# Notes on a nanobody interface with 7,8-dihydroneopterin aldolase

## The chemical problem of the site

A binder for this surface must satisfy two kinds of chemistry at close quarters. The site is mostly helical, and it sets lysines and acids among small hydrophobic patches. An oily side chain can find cover here, but a charged neighbour is never far away. A polar one needs a partner of the right character.

The target is 7,8-dihydroneopterin aldolase, an enzyme of folate biosynthesis. The binder is a nanobody, a single antibody domain that reaches its target mainly through three loops, CDR1 to CDR3. Structures and effects on binding alike are computed, the effects by a structure prediction model's scoring of the interface, and none is measured. Numbering runs sequentially along each chain as shown.

Target sequence: MNFNLATIKIKNLRLRTYIGINEDEIKNKQDVVVNVKIDYDAEKATNTDDMSDALNYKTITKAIIKLVEDNRFSLLEKLTADVLSIAAEHSSVRYAEVEVDKPHALRFSDSVSLTLSCNKTG

Starting nanobody: QVQLVESGGGLVQAGDSLRLSCAASGLTFSSYAMGWFRQAPGREREFVASILWSGVTLYGTDSVKGRFAISRDNAKNTMYLQMNSLKPEDTAVYYCAAGQILLEDNEADYWGQGTQVTVSS

This is the structural model for those sequences.
């Protein structure tokens, strides 16, 4: 039996970082919420039951946390693109999508978010 | 066959700078994350910095971040580590590594032989 691509989701990863260009945003960290979807080729792992053949979501998550919390960002575009780069790094990845929320960034809304995605053919 | 060859190590005084290079051959360089690890005598090998194929950089500790800068030149199949404001605690053998995402040494597919960096006070 051969499967289509597998999907891993990292759901509602709650982090704190500097994001924005306003004086308060430069001086103070804000909550951000990161959601990641990764479609990847899992055929070998599903046949071998070997951890070395599987996508390592723990390493991906640790890298995202380190990237987001150890840096400063002006634009959601840059933050989201850098997270997407981590999500799409492994050679088994075929599609990745990242959404980053700034909760309470706008009056009368729950959040502002940006979503970026990429395809990796091959 | 894959080879990673480090260069640029040596003996320097505290406060000096060094630039390490890692020349890679036998792999598709632009599709790998590249990284630096270091090991001081009697200590475990520790993560210093990595740079993903996209150019995104990750650093190990706050003391390294701000003083060290990792970069890559895909046209030359070479990764660099610029080390500024060196301290005696930076004394170690520095190893080049290649892998998919490099935060820990068990994530490396390939290793260099290492280059010694010694910082005297």
């Amino acid at each position: 039996m051969n499967f289509n691509l597998a999907t891993i989701k990292i759901k509602n990863l709650r982090l704190r970082t500097y994001i924005g260009i306003n004086e308060d945003e430069i001086k103070n960290k804000q909550d951000v919420v990161v959601n990641v979807k990764i479609d990847y080729d899992a055929e070998k792992a599903t046949n071998t039951d070997d951890m070395s053949d599987a996508l390592n979501y723990k390493t991906i998550t640790k890298a995202i946390i380190k990237l987001v919390e150890d840096n400063r960002f002006s634009l959601l575009e840059k933050l989201t693109a850098d997270v997407l780069s981590i999500a799409a790094e492994h050679s088994s990845v075929r599609y990745a999508e990242v959404e980053v929320d700034k909760p309470h960034a706008l009056r009368f809304s729950d959040s502002v978010s940006l979503t970026l995605s990429c395809n990796k053919t091959g | 066959q894959v080879q990673l060859v480090e260069s640029g190590g040596g003996l320097v005084q505290a406060g000096d700078s060094l630039r390490l290079s890692c020349a890679a051959s036998g792999l598709t360089f632009s599709s790998y994350a590249m990284g630096w690890f270091r090991q001081a005598p009697g200590r475990e090998r520790e993560f210093v910095a990595s740079i993903l194929w996209s150019g995104v950089t990750l650093y190990g500790t706050d003391s390294v971040k701000g003083r060290f800068a990792i970069s890559r030149d895909n046209a030359k199949n070479t990764m660099y580590l610029q080390m500024n404001s060196l301290k005696p605690e930076d004394t170690a053998v520095y190893y080049c590594a290649a892998g998919q995402i490099l935060l820990e040494d068990n994530e490396a597919d390939y290793w260099g032989q290492g280059t010694q960096v010694t910082v005297s006070s």

In the starting design, CDR2 lies along the target's I86 and E89, with binder L52 against both and binder W53 hydrogen-bonded to E89. CDR3 covers the target's T59, K62, A63 and K66 through binder I101, L103 and E104. This design is the first current lead.

## The lysine face and the E89 edge

Step 1 combines L52I + S54G in CDR2 with L103Y + E104R in CDR3. In the current lead, L52 rests against I86 and E89, S54 hydrogen-bonds to S85, L103 covers K62, A63 and K66, and E104 forms a salt bridge with K62. The combination ranks far worse, so the lead stands. The model finds no dependable placement for any of the four new side chains, so contacts cannot explain the result. One plausible contributor is E104R, which swaps an acid for a positive charge in a region of target lysines.

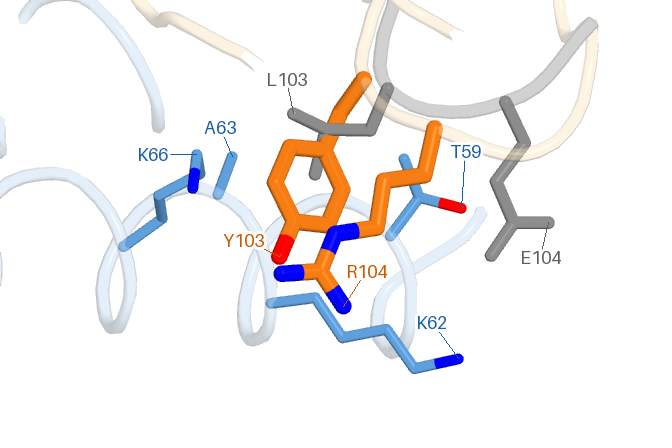
L103Y and E104R near target residues T59, K62, A63 and K66, with the old side chains gray, the new ones orange and the target's residues blue. Only one of the repeated predictions is pictured each time, with dashes for its possible hydrogen bonds; only those that persist from model to model count as bonds in the text.

Step 2 makes A33S in CDR1, W53Y in CDR2 and E107D in CDR3. A33 only grazes E89. W53 packs against E89 and hydrogen-bonds to it through both side chain and backbone, while E107 hydrogen-bonds to T59 and packs on it. The result is predicted to be about level with the current lead, which is kept. S33 gains a hydrogen bond to E89, and Y53 keeps its place there while adding hydrogen bonds to K120 and the backbone of A88. D107 keeps only the hydrogen bond to T59, and the bond from S54 to S85 disappears. Gains and losses probably offset each other.

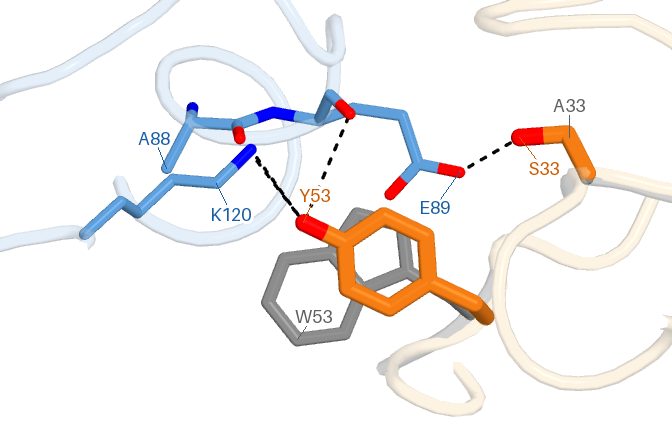
A33S and W53Y near target residues A88, E89 and K120.

Step 3 also starts from the original design, with A33P + W53S + Y59W. A33 and W53 have the E89 contacts just described, and the backbone of Y59 hydrogen-bonds to K66. This version ranks better and becomes the current lead. P33 now packs on E89. S53 gives up the broad tryptophan contact but still hydrogen-bonds to E89 through both its backbone and its side chain. W59 makes only slight contact with K66 and D70, and the backbone bond from G60 to K66 is lost. Since the list of contacts shrinks overall, it does not account for the gain. At most, it suggests that a small hydroxyl can serve E89 without an aromatic ring.

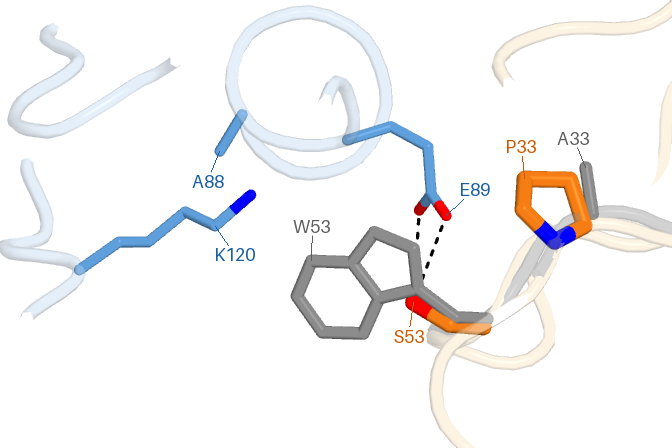
A33P and W53S near target residues A88, E89 and K120.

## The middle of CDR2 and the reach of CDR3

Step 4 pairs S54Y with L58V, both in CDR2. S54 now has only light contact with S85 and E89, and L58 packs on L67. The pair is expected to reduce affinity greatly, and the current lead is unchanged. Y54 still only skims E89, while V58 leaves L67 for A63. The tyrosine's extra bulk seems to earn no new contact, though that alone does not explain so large a drop.

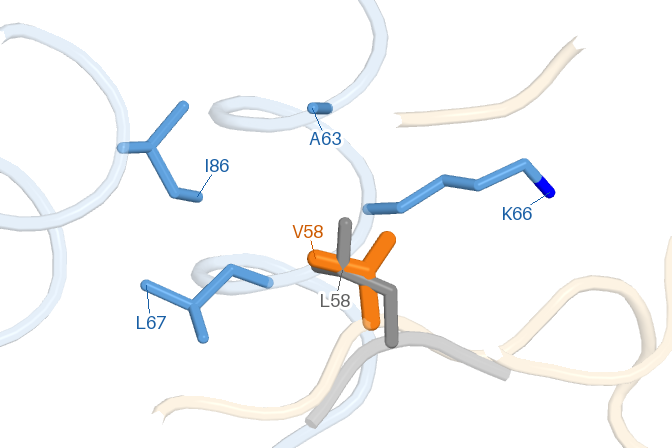
L58V near target residues A63, K66, L67 and I86.

Step 5 brings S31F in CDR1 together with Q100N + I101E + L103Y in CDR3. S31 lightly touches E89. Q100 packs on H90 and hydrogen-bonds to the backbone of S91, I101 packs on T59 and E89, and L103 covers K62, A63 and K66. Predicted binding falls sharply, and the lead stays in place. N100 holds its position by H90 and S91, and Y103 finds T59, I60 and A63 plus a hydrogen bond to the backbone of I86. E101, however, moves off T59 and E89 to H90. A likely factor is that I101E puts a charge where a hydrophobic side chain had been, although the other mutations may share the blame.

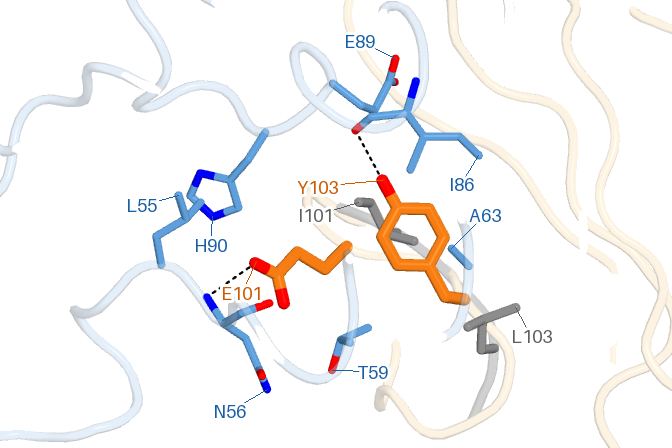
I101E and L103Y near target residues L55, N56, T59, A63, I86, E89 and H90.

Step 6 changes three CDR2 positions with L52T + S53K + L58P. L52 packs on I86 and E89, S53 hydrogen-bonds to E89, and L58 packs on L67. The triple mutant ranks far worse, and the current lead remains. T52 gains a hydrogen bond to S85 but loses I86. K53 stays engaged with E89 yet sits close to K120, another positive charge, and P58 shifts to A63. The smaller, more polar T52 probably covers the hydrophobic I86 less well, and repulsion at K120 may add to the cost.

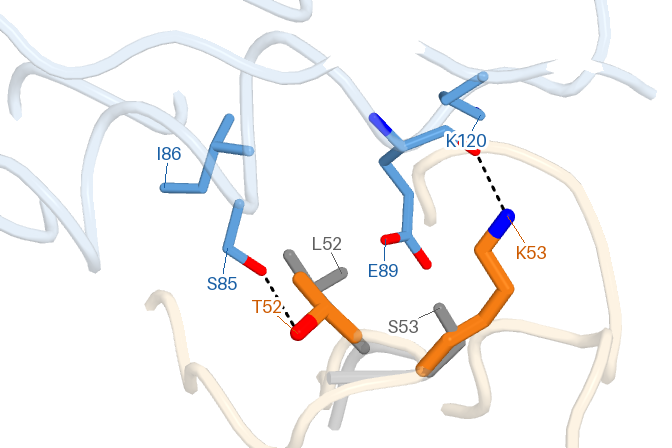
L52T and S53K near target residues S85, I86, E89 and K120.

Step 7 is S54Y + V56S. S54 has its light contact with S85 and E89, and V56 packs on D82. Again the model expects a large loss of affinity, and the lead is retained. Y54 this time rests on A88, while S56 only brushes D82 and S85, and Q100 loses its hydrogen bond to the backbone of S91. Serine is smaller than valine and probably fills the space beside D82 less well, but the two mutations are not separated.

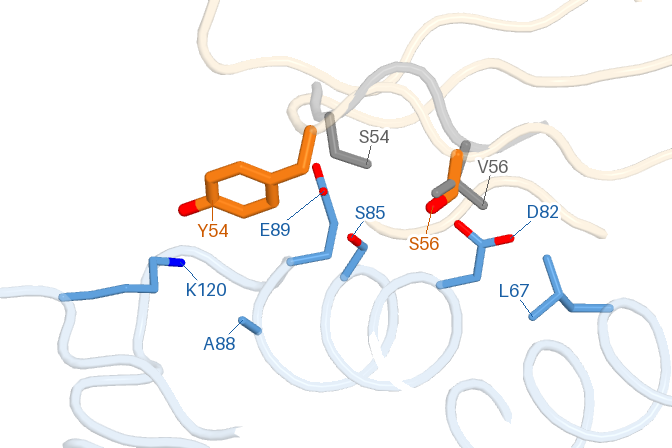
S54Y and V56S near target residues L67, D82, S85, A88, E89 and K120.

## Hydrophobic contacts among the charges

Step 8 joins L52H + S53N in CDR2 to I101Q in CDR3. L52 lies on I86 and E89, S53 hydrogen-bonds to E89, and I101 packs on T59 and E89. The outcome is much worse than the current lead, which carries on. H52 keeps both of its neighbours and even adds a hydrogen bond to E89. N53, by contrast, barely meets E89, and Q101 covers T59 and I60 instead of T59 and E89. The loss of both S53 hydrogen bonds is a probable contributor.

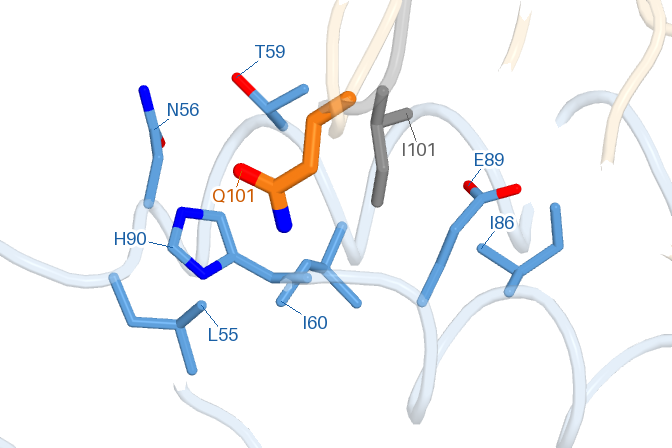
I101Q near target residues L55, N56, T59, I60, I86, E89 and H90.

Step 9 contains L58I + I101T + E104P. L58 packs on L67, I101 on T59 and E89, and E104 holds K62 in a salt bridge. This version ranks worse, by a plain rather than a large margin, and does not replace the lead. I58 gains A63, K66 and I86, and T101 keeps only T59. P104 can carry no charge and merely grazes K66, though binder D105 takes over the salt bridge with K62. Losing an acid among lysines is a reasonable suspect, perhaps softened by D105.

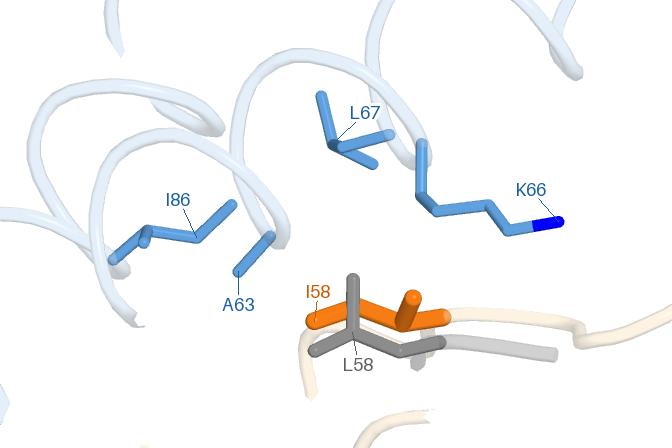
L58I near target residues A63, K66, L67 and I86.

Step 10 spans both loops with V56W + L58I + Q100T + L103M. V56 packs on D82, L58 on L67, Q100 on H90, and L103 on K62, A63 and K66; Q100 also hydrogen-bonds to the backbone of S91. Affinity is expected to drop heavily, and the current lead holds. None of the new side chains settles into a reliable modelled position, so the contacts offer no explanation. The much larger tryptophan may be hard to fit, but nothing isolates it.

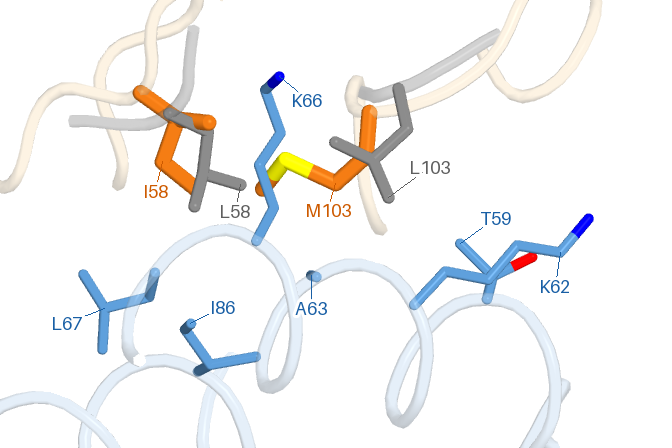
L58I and L103M near target residues T59, K62, A63, K66, L67 and I86.

Step 11 carries P33I in CDR1 and L52F + S53T + T57N in CDR2. P33 packs on E89, L52 on I86 and E89, S53 hydrogen-bonds to E89, and T57 only touches L67. The model ranks the result worse, and the lead is not replaced. I33, F52 and N57 largely keep the old neighbours. T53 retains a hydrogen bond to E89 but not the one from its backbone, and in CDR3 the bond from Q100 to S91 is gone. The added bulk at position 53 may disturb its fit, though these modest changes leave the cause open.

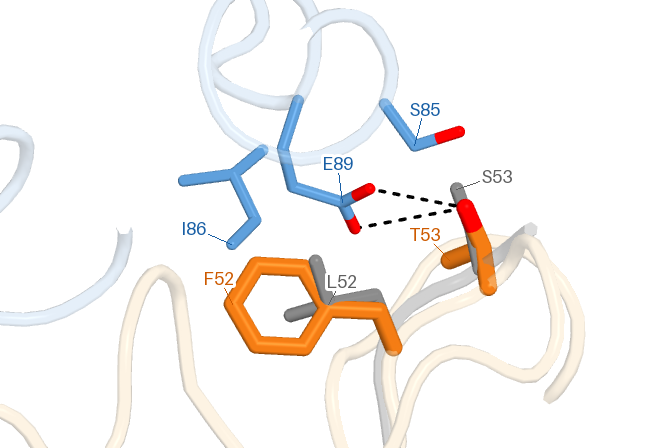
L52F and S53T near target residues S85, I86 and E89.

## Beside K66 and H90

Step 12 is W59K + Q100N. W59 has slight contact with K66 and D70, and Q100 packs on H90 while hydrogen-bonding to the backbone of S91. The pair is expected to enhance affinity and becomes the current lead. The backbone of K59 now hydrogen-bonds to K66. N100 still packs on H90 and forms hydrogen bonds to both H90 and S91. Binder K65 loses its bonds to D70 and N71, but binder D62 no longer crowds the like-charged D70. Better polar pairing at H90 and S91 probably helps, with the share of each mutation unknown.

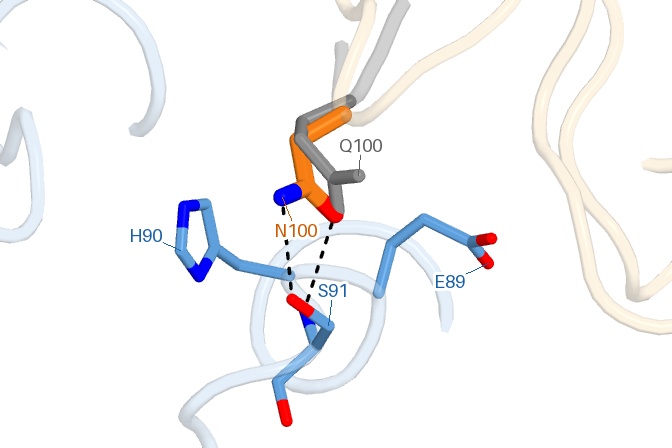
Q100N near target residues E89, H90 and S91.

Step 13 combines P33A in CDR1 with L103I + N106S + A108P in CDR3. P33 packs on E89, and L103 covers K62, A63 and K66, while N106 and A108 have no steady contact with the target. This design ranks better still and takes over as the current lead. A33 hydrogen-bonds to E89 through its backbone, and I103 keeps L103's neighbours while adding T59. E104 moves its salt bridge from K62 to K66. S106 and P108 remain without steady contacts, so any effect they have is not visible at the interface. The wider hydrophobic contact of I103 is a likely part of the gain.

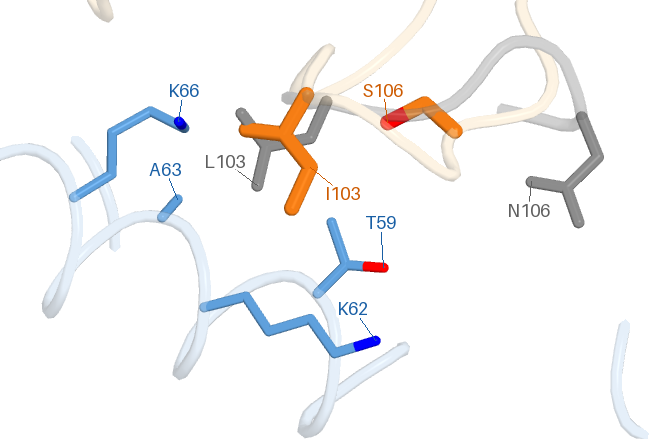
L103I and N106S near target residues T59, K62, A63 and K66.

## Around I86 and E89

Step 14 returns to CDR2 with L52F + S53Q. L52 now packs on S85, I86 and E89, and S53 makes its two hydrogen bonds to E89. Predicted affinity falls far below that of the current lead, which stays. F52 keeps I86 and E89 but loses S85, while Q53 packs on E89 without either hydrogen bond. That lost pairing with an acid probably matters, though F52 changes at the same time.

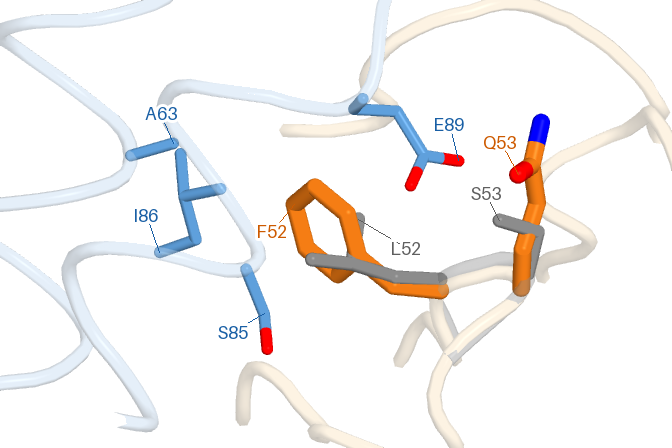
L52F and S53Q near target residues A63, S85, I86 and E89.

Step 15 sets L52F beside I101S + S106R in CDR3. L52 has the contacts just given, I101 packs on T59, I60, I86 and E89, and S106 has no steady partner. The combination ranks far worse, leaving the current lead in place. F52 again loses S85, R106 only skims N56, and S101 has no steady contact at all. The loss of the hydrophobic side chain at position 101 is the most visible change and a likely cause.

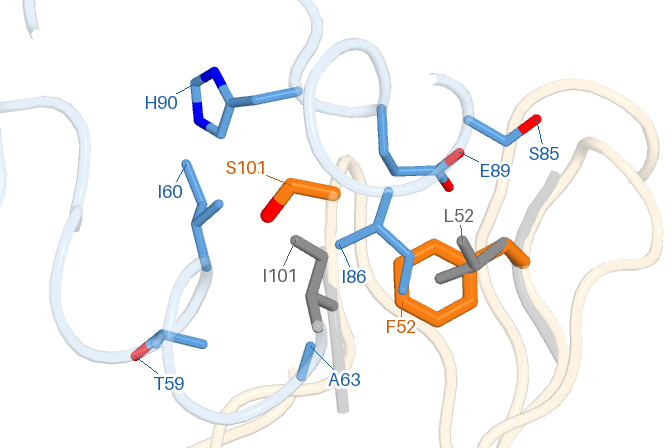
L52F and I101S near target residues T59, I60, A63, S85, I86, E89 and H90.

## The best design and what the site favors

The best design overall is the one from step 13, predicted to be far better than the starting nanobody. It differs by W53S, Y59K, Q100N, L103I, N106S and A108P, with position 33 back to alanine.

Best nanobody: QVQLVESGGGLVQAGDSLRLSCAASGLTFSSYAMGWFRQAPGREREFVASILSSGVTLKGTDSVKGRFAISRDNAKNTMYLQMNSLKPEDTAVYYCAAGNILIEDSEPDYWGQGTQVTVSS

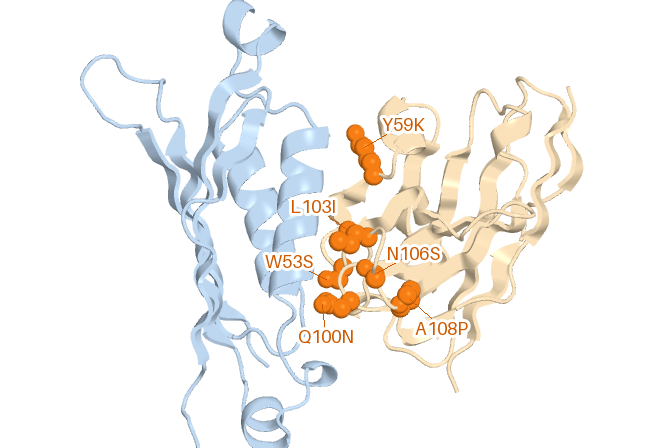
The whole modelled complex, with the target pale blue, the binder pale orange and the side chains that differ from the start shown as orange spheres.

The predictions favor a binder that places hydrophobic side chains between well-matched polar contacts. Binder position 101 should stay hydrophobic against the target's T59, I60, I86 and E89, since glutamate, glutamine, threonine and serine all appear in steps that rank worse. Position 103 also calls for an aliphatic side chain over T59, K62, A63 and K66. Isoleucine belongs to a favorable step, while tyrosine and methionine appear only in unfavorable ones.

In CDR2, leucine is the safest choice at position 52, beside S85, I86 and E89, because every replacement tried there accompanies a decline. Leucine at 58 and valine at 56 are likewise best left alone. Position 53 favors a small serine that hydrogen-bonds to E89. Lysine, asparagine, threonine and glutamine all come with losses, and lysine also approaches K120.

Facing K62 and K66, the binder needs acids, a role filled by E104 and D105; arginine or proline at 104 is best avoided. Asparagine at 100 suits H90, and lysine at 59 is compatible with the K66 edge, but the two improved the ranking together. Tyrosine at 54 is a poor prospect, having twice come with a large predicted loss. Nearly all these mutations were made in combination, so each preference is a well-founded starting point rather than a proven single effect.